Reshaping an antibody against a Eubacteriales carrier domain

The surface this antibody covers is mostly helix, with adjoining loops, and it mixes greasy side chains with acidic and polar ones. It belongs to a carrier domain-containing protein from Eubacteriales, and the binder is an Fv, a pair of heavy and light variable domains. Every structure and binding change here is computed, and none has been checked by measurement.

Target sequence: MNTFVLDFIEKNNLVKINSIDESLFLKGKIQQSFFMYLIIEIEDKYGISFEDEELVIENFDTIQLIESMVICKLEKS

Starting binder: VH: EVQLVESGGVLVKPGGSLKLSCAASGFTDSQRTMSWVRQTPEKRLEWVATINWNGEKKYYTDDVKGRFTVSRDNARNNLFLQMSHLRSEDTGIYYCSRFGSFRGGHFWGRGTTLTVSS VL: DIQMTQSPTSLSVSVGETVTITCRISENTNFLDAWYQQKEGKSPQLLVYAANNLADGVPSRFSGSGSGTQYSLKINSLQSEDFGNYYCQHRYRYISTFGGGTKVEIK

Backbone model:
Amino acid sequence: MNTFVLDFIEKNNLVKINSIDESLFLKGKIQQSFFMYLIIEIEDKYGISFEDEELVIENFDTIQLIESMVICKLEKS
Amino acid sequence: EVQLVESGGVLVKPGGSLKLSCAASGFTDSQRTMSWVRQTPEKRLEWVATINWNGEKKYYTDDVKGRFTVSRDNARNNLFLQMSHLRSEDTGIYYCSRFGSFRGGHFWGRGTTLTVSS
Amino acid sequence: DIQMTQSPTSLSVSVGETVTITCRISENTNFLDAWYQQKEGKSPQLLVYAANNLADGVPSRFSGSGSGTQYSLKINSLQSEDFGNYYCQHRYRYISTFGGGTKVEIK
């Protein structure tokens, strides 16, 4: 789980993520336009669907937050 | 390598029914969200339908709700659009599409032409 | 419901001129998925993704820009092979909306 998301982000943005708590979007490491691509990729990969109110950048701004969101959706399915 | 090939487009009279198919090949990743987009004779592109990777979520433009059904057969990598109560306004070239990831590209099929005319 | 207004509807221009096509989205989503070029008898081909990222193999005379509700595709020093139809696309999750298209003709 960690490996797929991390790999997708690093390869598509040509960056290195140094910790699971590092800010991805809010501090400008990654273009905010990438956010919707990330959401769609995660939904397709894991077979999950996020609610509209969950789709705010703050909820996905670190690897740890992204993993928490995915795990939560998988446990409810 | 990667190909999307639509088929089934023909001339149909208003009120008729038709099923379009899209065969996907050359994709090595997981099953993905797929869409149908049509191009009118006036060259406008109109989104028609989207189906998620396992077929549980289906979305349609308002104009086709209740008349069109999107479906997929993941074992055979096929996407379908079942159409009924066809109108002249449904005339166009129908593409199946897989809109890409950030750097992964956007894929369109070659299109199949549907003409709805008396 | 998202509405897309693309302008102009058509252009007639000479080789070497600079062309700007605009796409306005009815709501501030701060996101435009793509710009496409379509040649006669062909499927749409990706030019720009995520508003301002040039797709692989696309000449650098093409560029995308914009944010919020307004986005542009610019063709610097237009070439004869650039004639055709151009479309913008907005995508929100599972729903897509396309601009009305711009026909670019060479004088």
């Amino acid at each position: 789980m960690n490996t797929f998301v991390l790999d997708f982000i690093e390869k598509n943005n040509l960056v290195k993520i140094n910790s699971i708590d590092e800010s991805l979007f809010l501090k400008g490491k990654i273009q905010q336009s990438f956010f919707m691509y990330l959401i769609i990729e995660i939904e397709d990969k894991y077979g999950i669907s996020f609610e509209d109110e969950e789709l705010v950048i703050e909820n996905f701004d670190t690897i740890q937050l992204i993993e928490s969101m995915v795990i939560c959706k998988l446990e409810k399915s | 390598e990667v190909q999307l090939v639509e088929s089934g487009g023909v001339l149909v009279k208003p009120g008729g029914s038709l099923k379009l198919s899209c065969a996907a090949s050359g994709f090595t990743d997981s099953q993905r969200t797929m869409s149908w987009v049509r191009q009118t004779p006036e060259k406008r592109l109109e989104w028609v339908a989207t189906i998620n990777w396992n077929g549980e979520k289906k979305y349609y433009t308002d104009d086709v709700k209740g008349r069109f059904t999107v479906s997929r057969d993941n074992a055979r990598n096929n996407l379908f659009l079942q159409m009924s109560h066809l109108r002249s306004e449904d005339t166009g070239i129908y593409y199946c599409s897989r809109f890409g990831s950030f750097r992964g590209g956007h894929f369109w099929g070659r299109g199949t032409t549907l003409t709805v005319s008396s | 419901d998202i509405q897309m207004t693309q302008s102009p509807t058509s252009l007639s221009v000479s080789v070497g001129e600079t062309v700007t096509i605009t796409c306005r989205i009815s709501e501030n989503t701060n996101f435009l998925d793509a710009w496409y070029q379509q040649k006669e008898g062909k499927s749409p081909q990706l030019l720009v993704y995520a508003a301002n990222n040039l797709a692989d193999g696309v000449p650098s005379r093409f560029s995308g820009s914009g944010s919020g509700t307004q986005y542009s595709l610019k063709i610097n020093s237009l070439q004869s092979e650039d004639f055709g139809n151009y479309y913008c696309q907005h995508r929100y999750r599972y729903i897509s909306t396309f601009g009305g298209g711009t026909k670019v003709e060479i004088k």

Residues are numbered sequentially along each chain, not by an antibody scheme. Binder residues are marked heavy or light, and all others belong to the target. Each design is made from, and compared with, the best so far, called the baseline.

1. Are heavy S101E and F102Y bad news for binding? No, predicted binding rises, and this design becomes the baseline. In CDR-H3, heavy Ser101 grazes Tyr37 and Glu41 while heavy Phe102 rests against Asn12, Phe34 and Tyr37. Neither replacement keeps a steady contact. The gain may arise elsewhere, as the backbones of heavy Thr33 and light Asn30 form hydrogen bonds to Asp44 and Ser33, and light Phe31 meets Phe35.

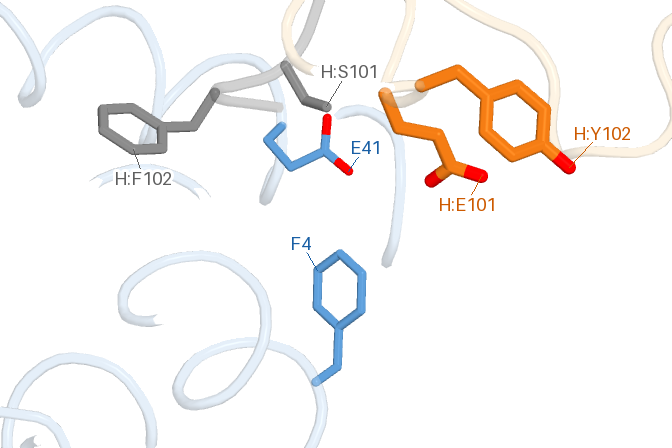
Heavy S101E and F102Y near Phe4 and Glu41, with the old binder laid onto the new pose, old side chains gray, new ones orange and target residues blue. In every panel, a dashed line is a polar contact in that particular model; the description keeps to bonds found in a majority of the models.

2. What is the expected affinity change with light R91L and R93K? An increase, and both are carried forward. In CDR-L3, light Leu91 settles against Met36, which the arginine only brushes, a sensible hydrophobic match. Light Lys93 keeps Leu55 but gives up the arginine's salt bridges to Glu43 and Asp52 and its contacts with Met36 and Phe50. Better packing at Met36, now joined by light Tyr94, may outweigh those losses.

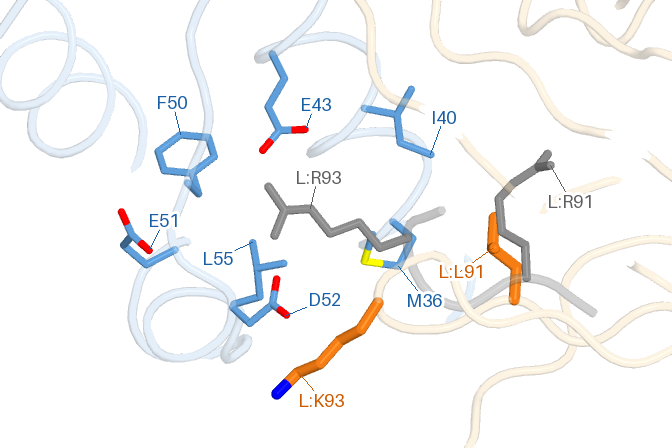
Light R91L and R93K, with Met36, Glu43, Asp52 and Leu55.

3. Which direction does binding move with light Y49Q and K93R? Downward, in the prediction, so the baseline stands. Light Tyr49, a framework residue, lies against both Asn12 and Tyr37 and hydrogen-bonds to Asn12. Glutamine bonds to Tyr37 but lets Asn12 go, a plausible cost. Light Arg93 touches Leu55 just as lysine does, without recovering its old salt bridges.

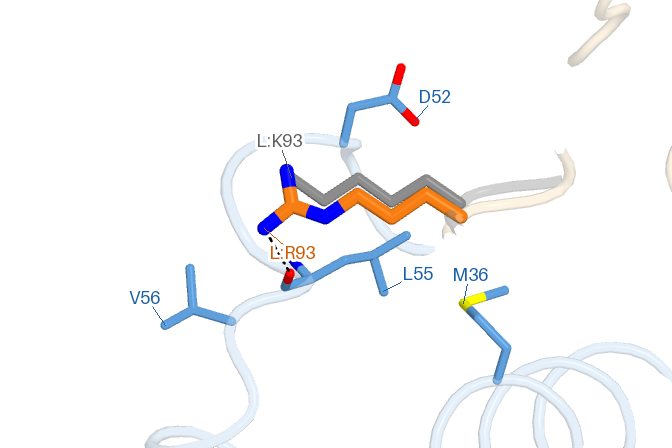
Light K93R, with Met36, Asp52 and Leu55.

4. How do heavy R32Y and light Y49S alter recognition of the target? Modelled recognition worsens sharply, and both are dropped. Heavy Arg32 in CDR-H1 forms salt bridges with Glu41 and Asp44, whereas uncharged tyrosine only skims Asp44. Light Ser49 loses Asn12 and scarcely reaches Tyr37. Either loss could be responsible, and new packing by heavy Tyr102 does not make up the difference.

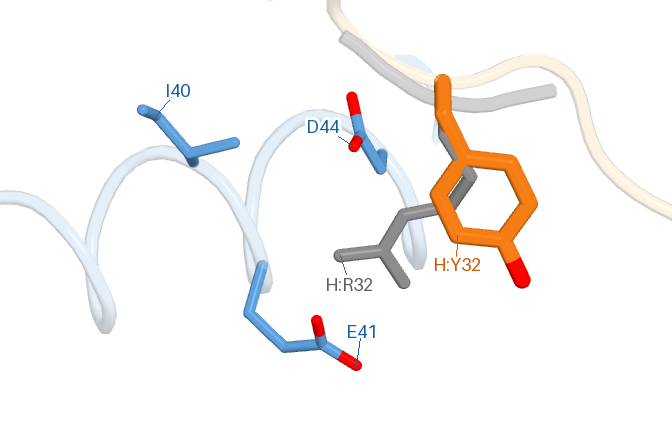
Heavy R32Y, with Ile40, Glu41 and Asp44.

5. Do light T29K and N30I spell trouble for binding? No, computed binding improves, making this the new baseline. Neither CDR-L1 position does much directly: light 29 has no lasting contact before or after, and light 30 stays at the fringe of Gln32 and Ser33. Next door, however, light Phe31 gains backbone-to-backbone hydrogen bonds with Phe35 and Met36, suggesting a better-seated loop. Heavy Tyr102 also picks up Lys11.

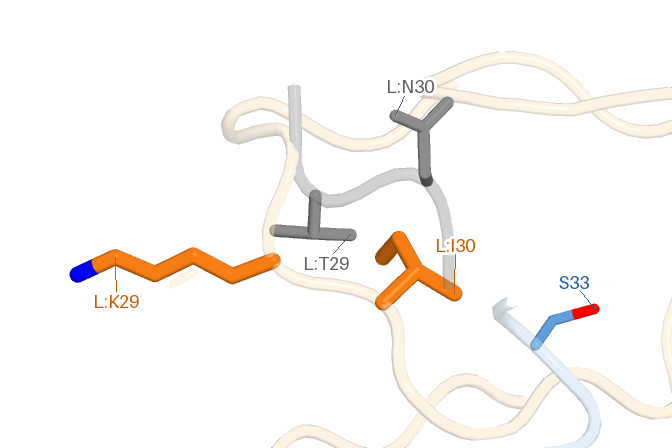
Light T29K and N30I near Ser33, with the old binder laid onto the new pose.

6. What affinity change is expected from heavy Y102F and light Y49E? A decrease, so neither is kept. Heavy Phe102 leaves Lys11 and returns to Asn12, Phe34 and Tyr37. Light Glu49, like glutamine earlier, holds Tyr37 but not Asn12, and light Asn53 loses its bond to the Asn12 backbone too. A weaker hold on Asn12 from the light chain may be the problem.

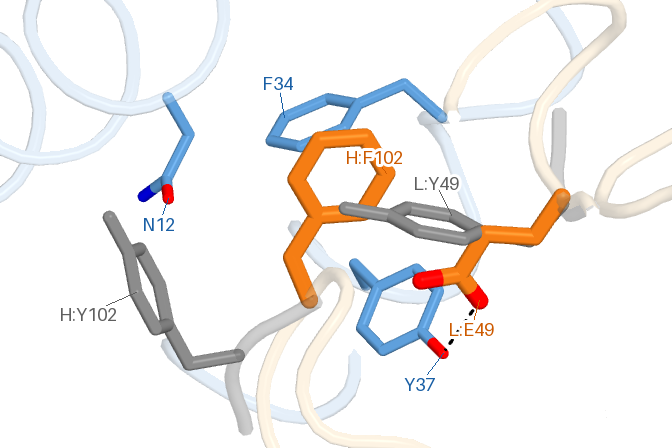
Heavy Y102F and light Y49E, with Asn12, Phe34 and Tyr37 and the old binder laid onto the new pose.

7. Which way does binding go with heavy W53Q and E101S? Predicted binding goes down, and the baseline holds. Heavy Trp53 in CDR-H2 covers Asp44 and Gly47 and bonds to the Ile48 backbone. Glutamine keeps all that and adds a bond to the Glu43 backbone, while heavy Ser101 removes a like charge from beside Glu41. These contacts do not explain the decline, though the broad tryptophan ring may simply cover the surface better.

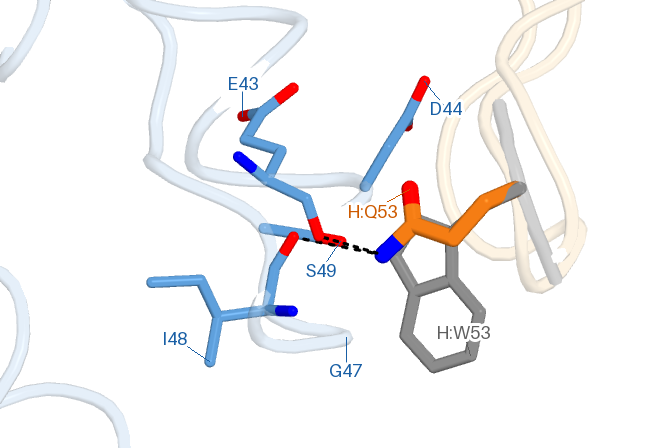
Heavy W53Q, with Glu43, Asp44, Gly47 and Ile48.

8. What do heavy W53Q and light K93R do to recognition? It is predicted to worsen greatly, and the design is set aside. This time heavy Gln53 reaches Glu43 and Asp44 but loses Gly47 and Ile48. Light Arg93 leans on Asp52 and Leu55 without the lysine's hydrogen bond to the Asp52 backbone. Each substitution has now appeared in two weaker designs, though never alone.

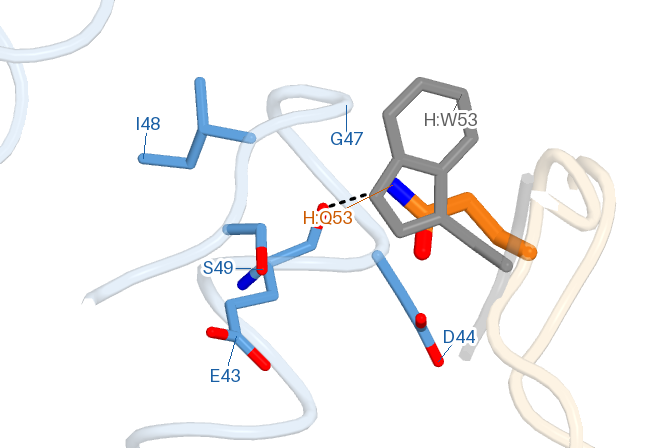
Heavy W53Q, with Asp44, Gly47, Ile48 and Ser49.

9. Are heavy Q31E and R103Y bad news for binding? Yes, predicted binding suffers badly, and neither stays. Local contacts hardly change: heavy 31 still grazes Asp44, and heavy 103 still bonds to Asn12 through its backbone. Heavy Tyr102 does lose Lys11, and light Phe31 its bond to Phe35. Charge may also matter, since the pair adds an acid and removes a base opposite an acidic target.

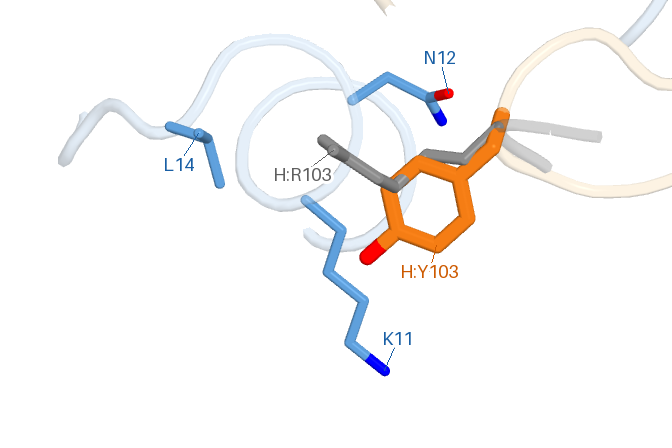
Heavy R103Y, with Lys11, Asn12 and Leu14.

10. What is the expected affinity change for heavy Y102H with light A50T? None to speak of, so the baseline remains. Heavy His102 trades Lys11 for a glancing touch on Asn12. In CDR-L2, light Ala50 sits against Phe34 and Tyr37, and threonine keeps only Phe34. The lost contacts appear dispensable, at least in this combination.

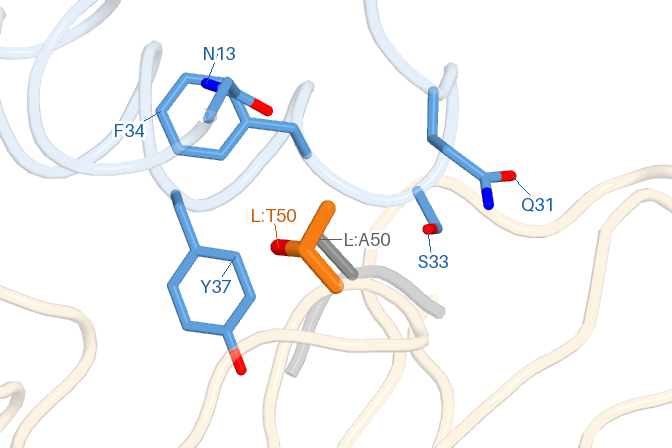
Light A50T, with Ser33, Phe34 and Tyr37.

11. Where does binding move with light L32V and K93E? Far downward in the model, and both are discarded. Light Leu32 reaches Met36 and Tyr37, but the shorter valine only brushes Ser33, and neighbouring light Phe31 loses its backbone bonds to Phe35 and Met36. Light Glu93 gives up the Asp52 bond and most contact with Leu55. Poorer packing and charge repulsion probably both contribute.

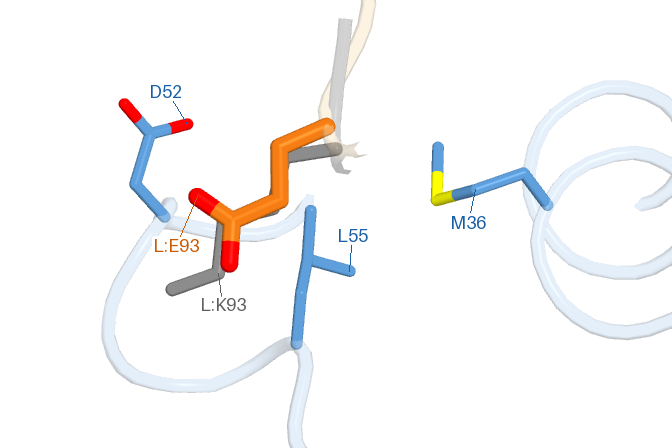
Light K93E, with Met36, Asp52 and Leu55.

12. How do heavy K57L and light A50P change recognition? Computed recognition becomes much worse, leaving the baseline in place. Heavy Leu57 in CDR-H2 lies against Ser49, which lysine hardly touches, but a positive charge is gone. Light Pro50 shifts from Phe34 and Tyr37 to Ser33 and Phe34. Threonine also lost Tyr37 with no net cost, so proline's rigid backbone or the missing charge seems a likelier cause.

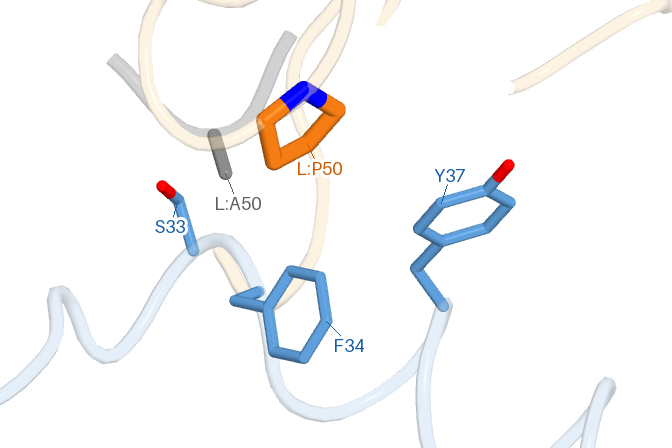
Light A50P, with Ser33, Phe34 and Tyr37.

13. Are heavy F99Y and light D33Q bad news for binding? No, the prediction is neutral, and the baseline is unchanged. Heavy 99 in CDR-H3 contacts Ile40 with either ring. Light Asp33 touches Ser33 and bonds through its backbone to Tyr37, whereas glutamine makes a backbone-to-backbone bond with Ser33. This looks like an even exchange.

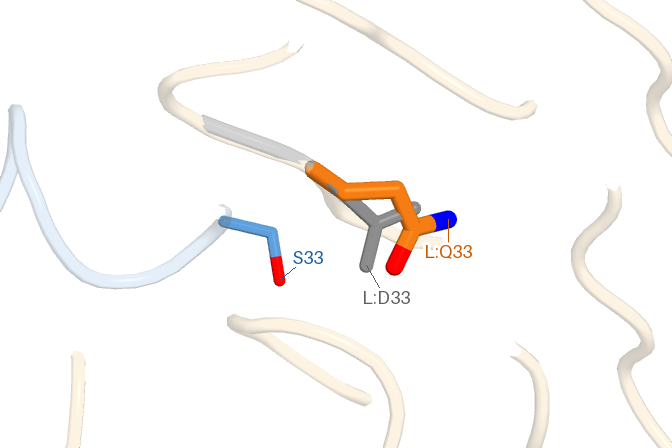
Light D33Q beside the target's Ser33.

14. What should happen to affinity with heavy R103I and light Y94Q? A large decrease is expected, so both are dropped. Heavy Ile103 swaps the backbone bond to Asn12 for packing against Phe8, Asn12, Phe34 and Tyr37. Light Tyr94 spans Met36 and Ile40 and hydrogen-bonds to Glu43, but glutamine retains only Met36. The added packing apparently cannot repay the loss of the tyrosine, the arginine or both.

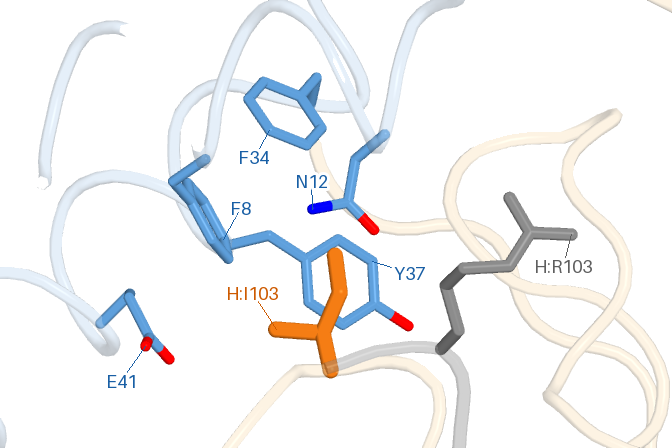
Heavy R103I, with Phe8, Asn12, Phe34 and Tyr37 and the old binder laid onto the new pose.

15. Which direction does binding take with heavy F99V and Y102R? Predicted binding stays about flat, and the baseline carries on. Heavy Val99 still reaches Ile40, so an aromatic ring seems unnecessary there. Heavy Arg102 moves from Lys11 to Phe8, another hint that this position accepts varied side chains.

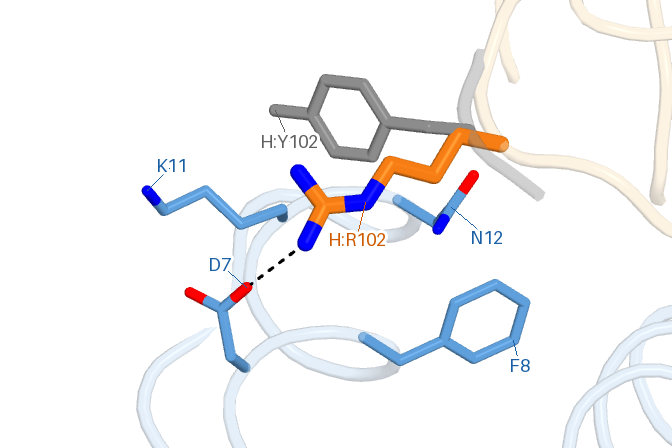
Heavy Y102R, with Asp7, Phe8, Lys11 and Asn12.

16. How do light L91V and Y94L affect recognition? Modelled recognition deteriorates steeply, and neither is kept. Light Val91 falls short of Met36, where leucine makes contact. Light Leu94 preserves the tyrosine's packing with Met36 and Ile40 but has no hydroxyl for Glu43. Light Phe31 also loses Phe35 backbone bonding and Ile57 contact, so the damage seems to spread into CDR-L1.

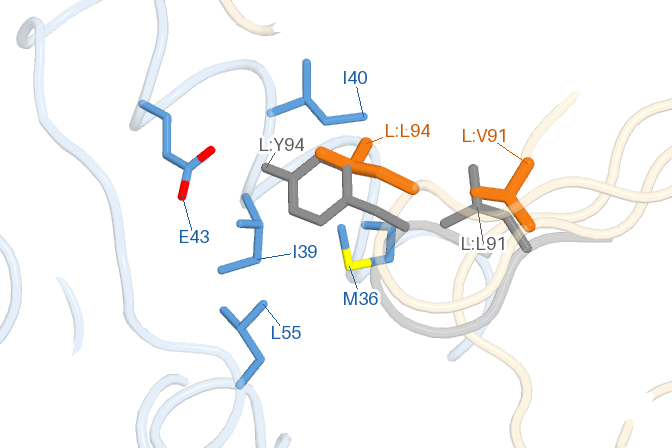
Light L91V and Y94L, with Met36, Ile40 and Glu43.

17. Are heavy R32L and Y102R bad news for binding? Yes, predicted binding falls, and the baseline stays. Heavy Leu32 still touches Asp44 but cannot form the arginine's salt bridges. Heavy Arg102 leaves Lys11 for Tyr37 and a salt bridge to Glu41, which heavy Arg98 also engages. Since Y102R was part of a neutral design, suspicion falls mainly on losing heavy Arg32.

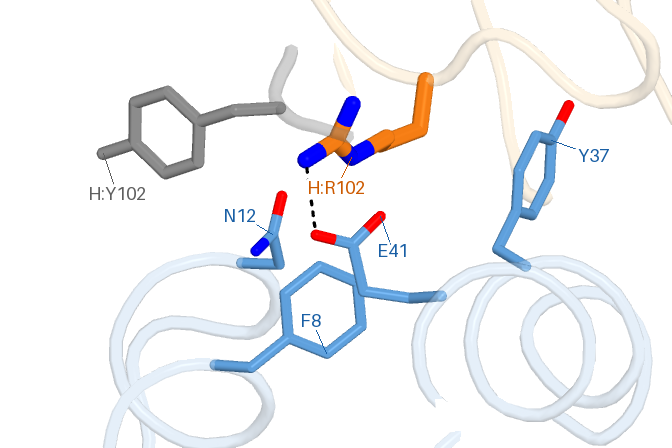
Heavy Y102R, with Tyr37 and Glu41 and the old binder laid onto the new pose.

The best overall is design 5, which carries heavy S101E and F102Y with light T29K, N30I, R91L and R93K. It is predicted to bind far better than the starting antibody, with a confidently modelled interface.

Final binder: VH: EVQLVESGGVLVKPGGSLKLSCAASGFTDSQRTMSWVRQTPEKRLEWVATINWNGEKKYYTDDVKGRFTVSRDNARNNLFLQMSHLRSEDTGIYYCSRFGEYRGGHFWGRGTTLTVSS VL: DIQMTQSPTSLSVSVGETVTITCRISENKIFLDAWYQQKEGKSPQLLVYAANNLADGVPSRFSGSGSGTQYSLKINSLQSEDFGNYYCQHLYKYISTFGGGTKVEIK

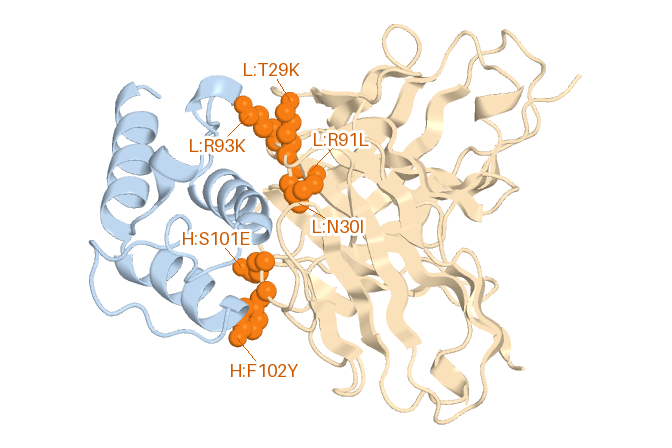
The whole final complex, with the target pale blue, the binder pale orange and side chains that differ from the start as orange spheres.

So what does this target want? Substitutions came in pairs, so single-position lessons are inferences. The predictions favor hydrophobic cover around Phe35, Met36, Tyr37 and Ile40, supplied by light Phe31, full-length leucines at light 32 and 91, and a tyrosine at light 94 that also bonds to Glu43. They favor arginine at heavy 32 facing Glu41 and Asp44, tryptophan at heavy 53 over Gly47, tyrosine at light 49 bridging Asn12 and Tyr37, and lysine at light 93 beside Asp52 and Leu55.

Heavy 99 and 102 and light 33 look more forgiving, and light 50 appears to accept alanine or threonine. The predictions argue against shortening the side chains around Met36, putting proline at light 50, replacing heavy Arg103, or placing an acid at heavy 31 or light 93.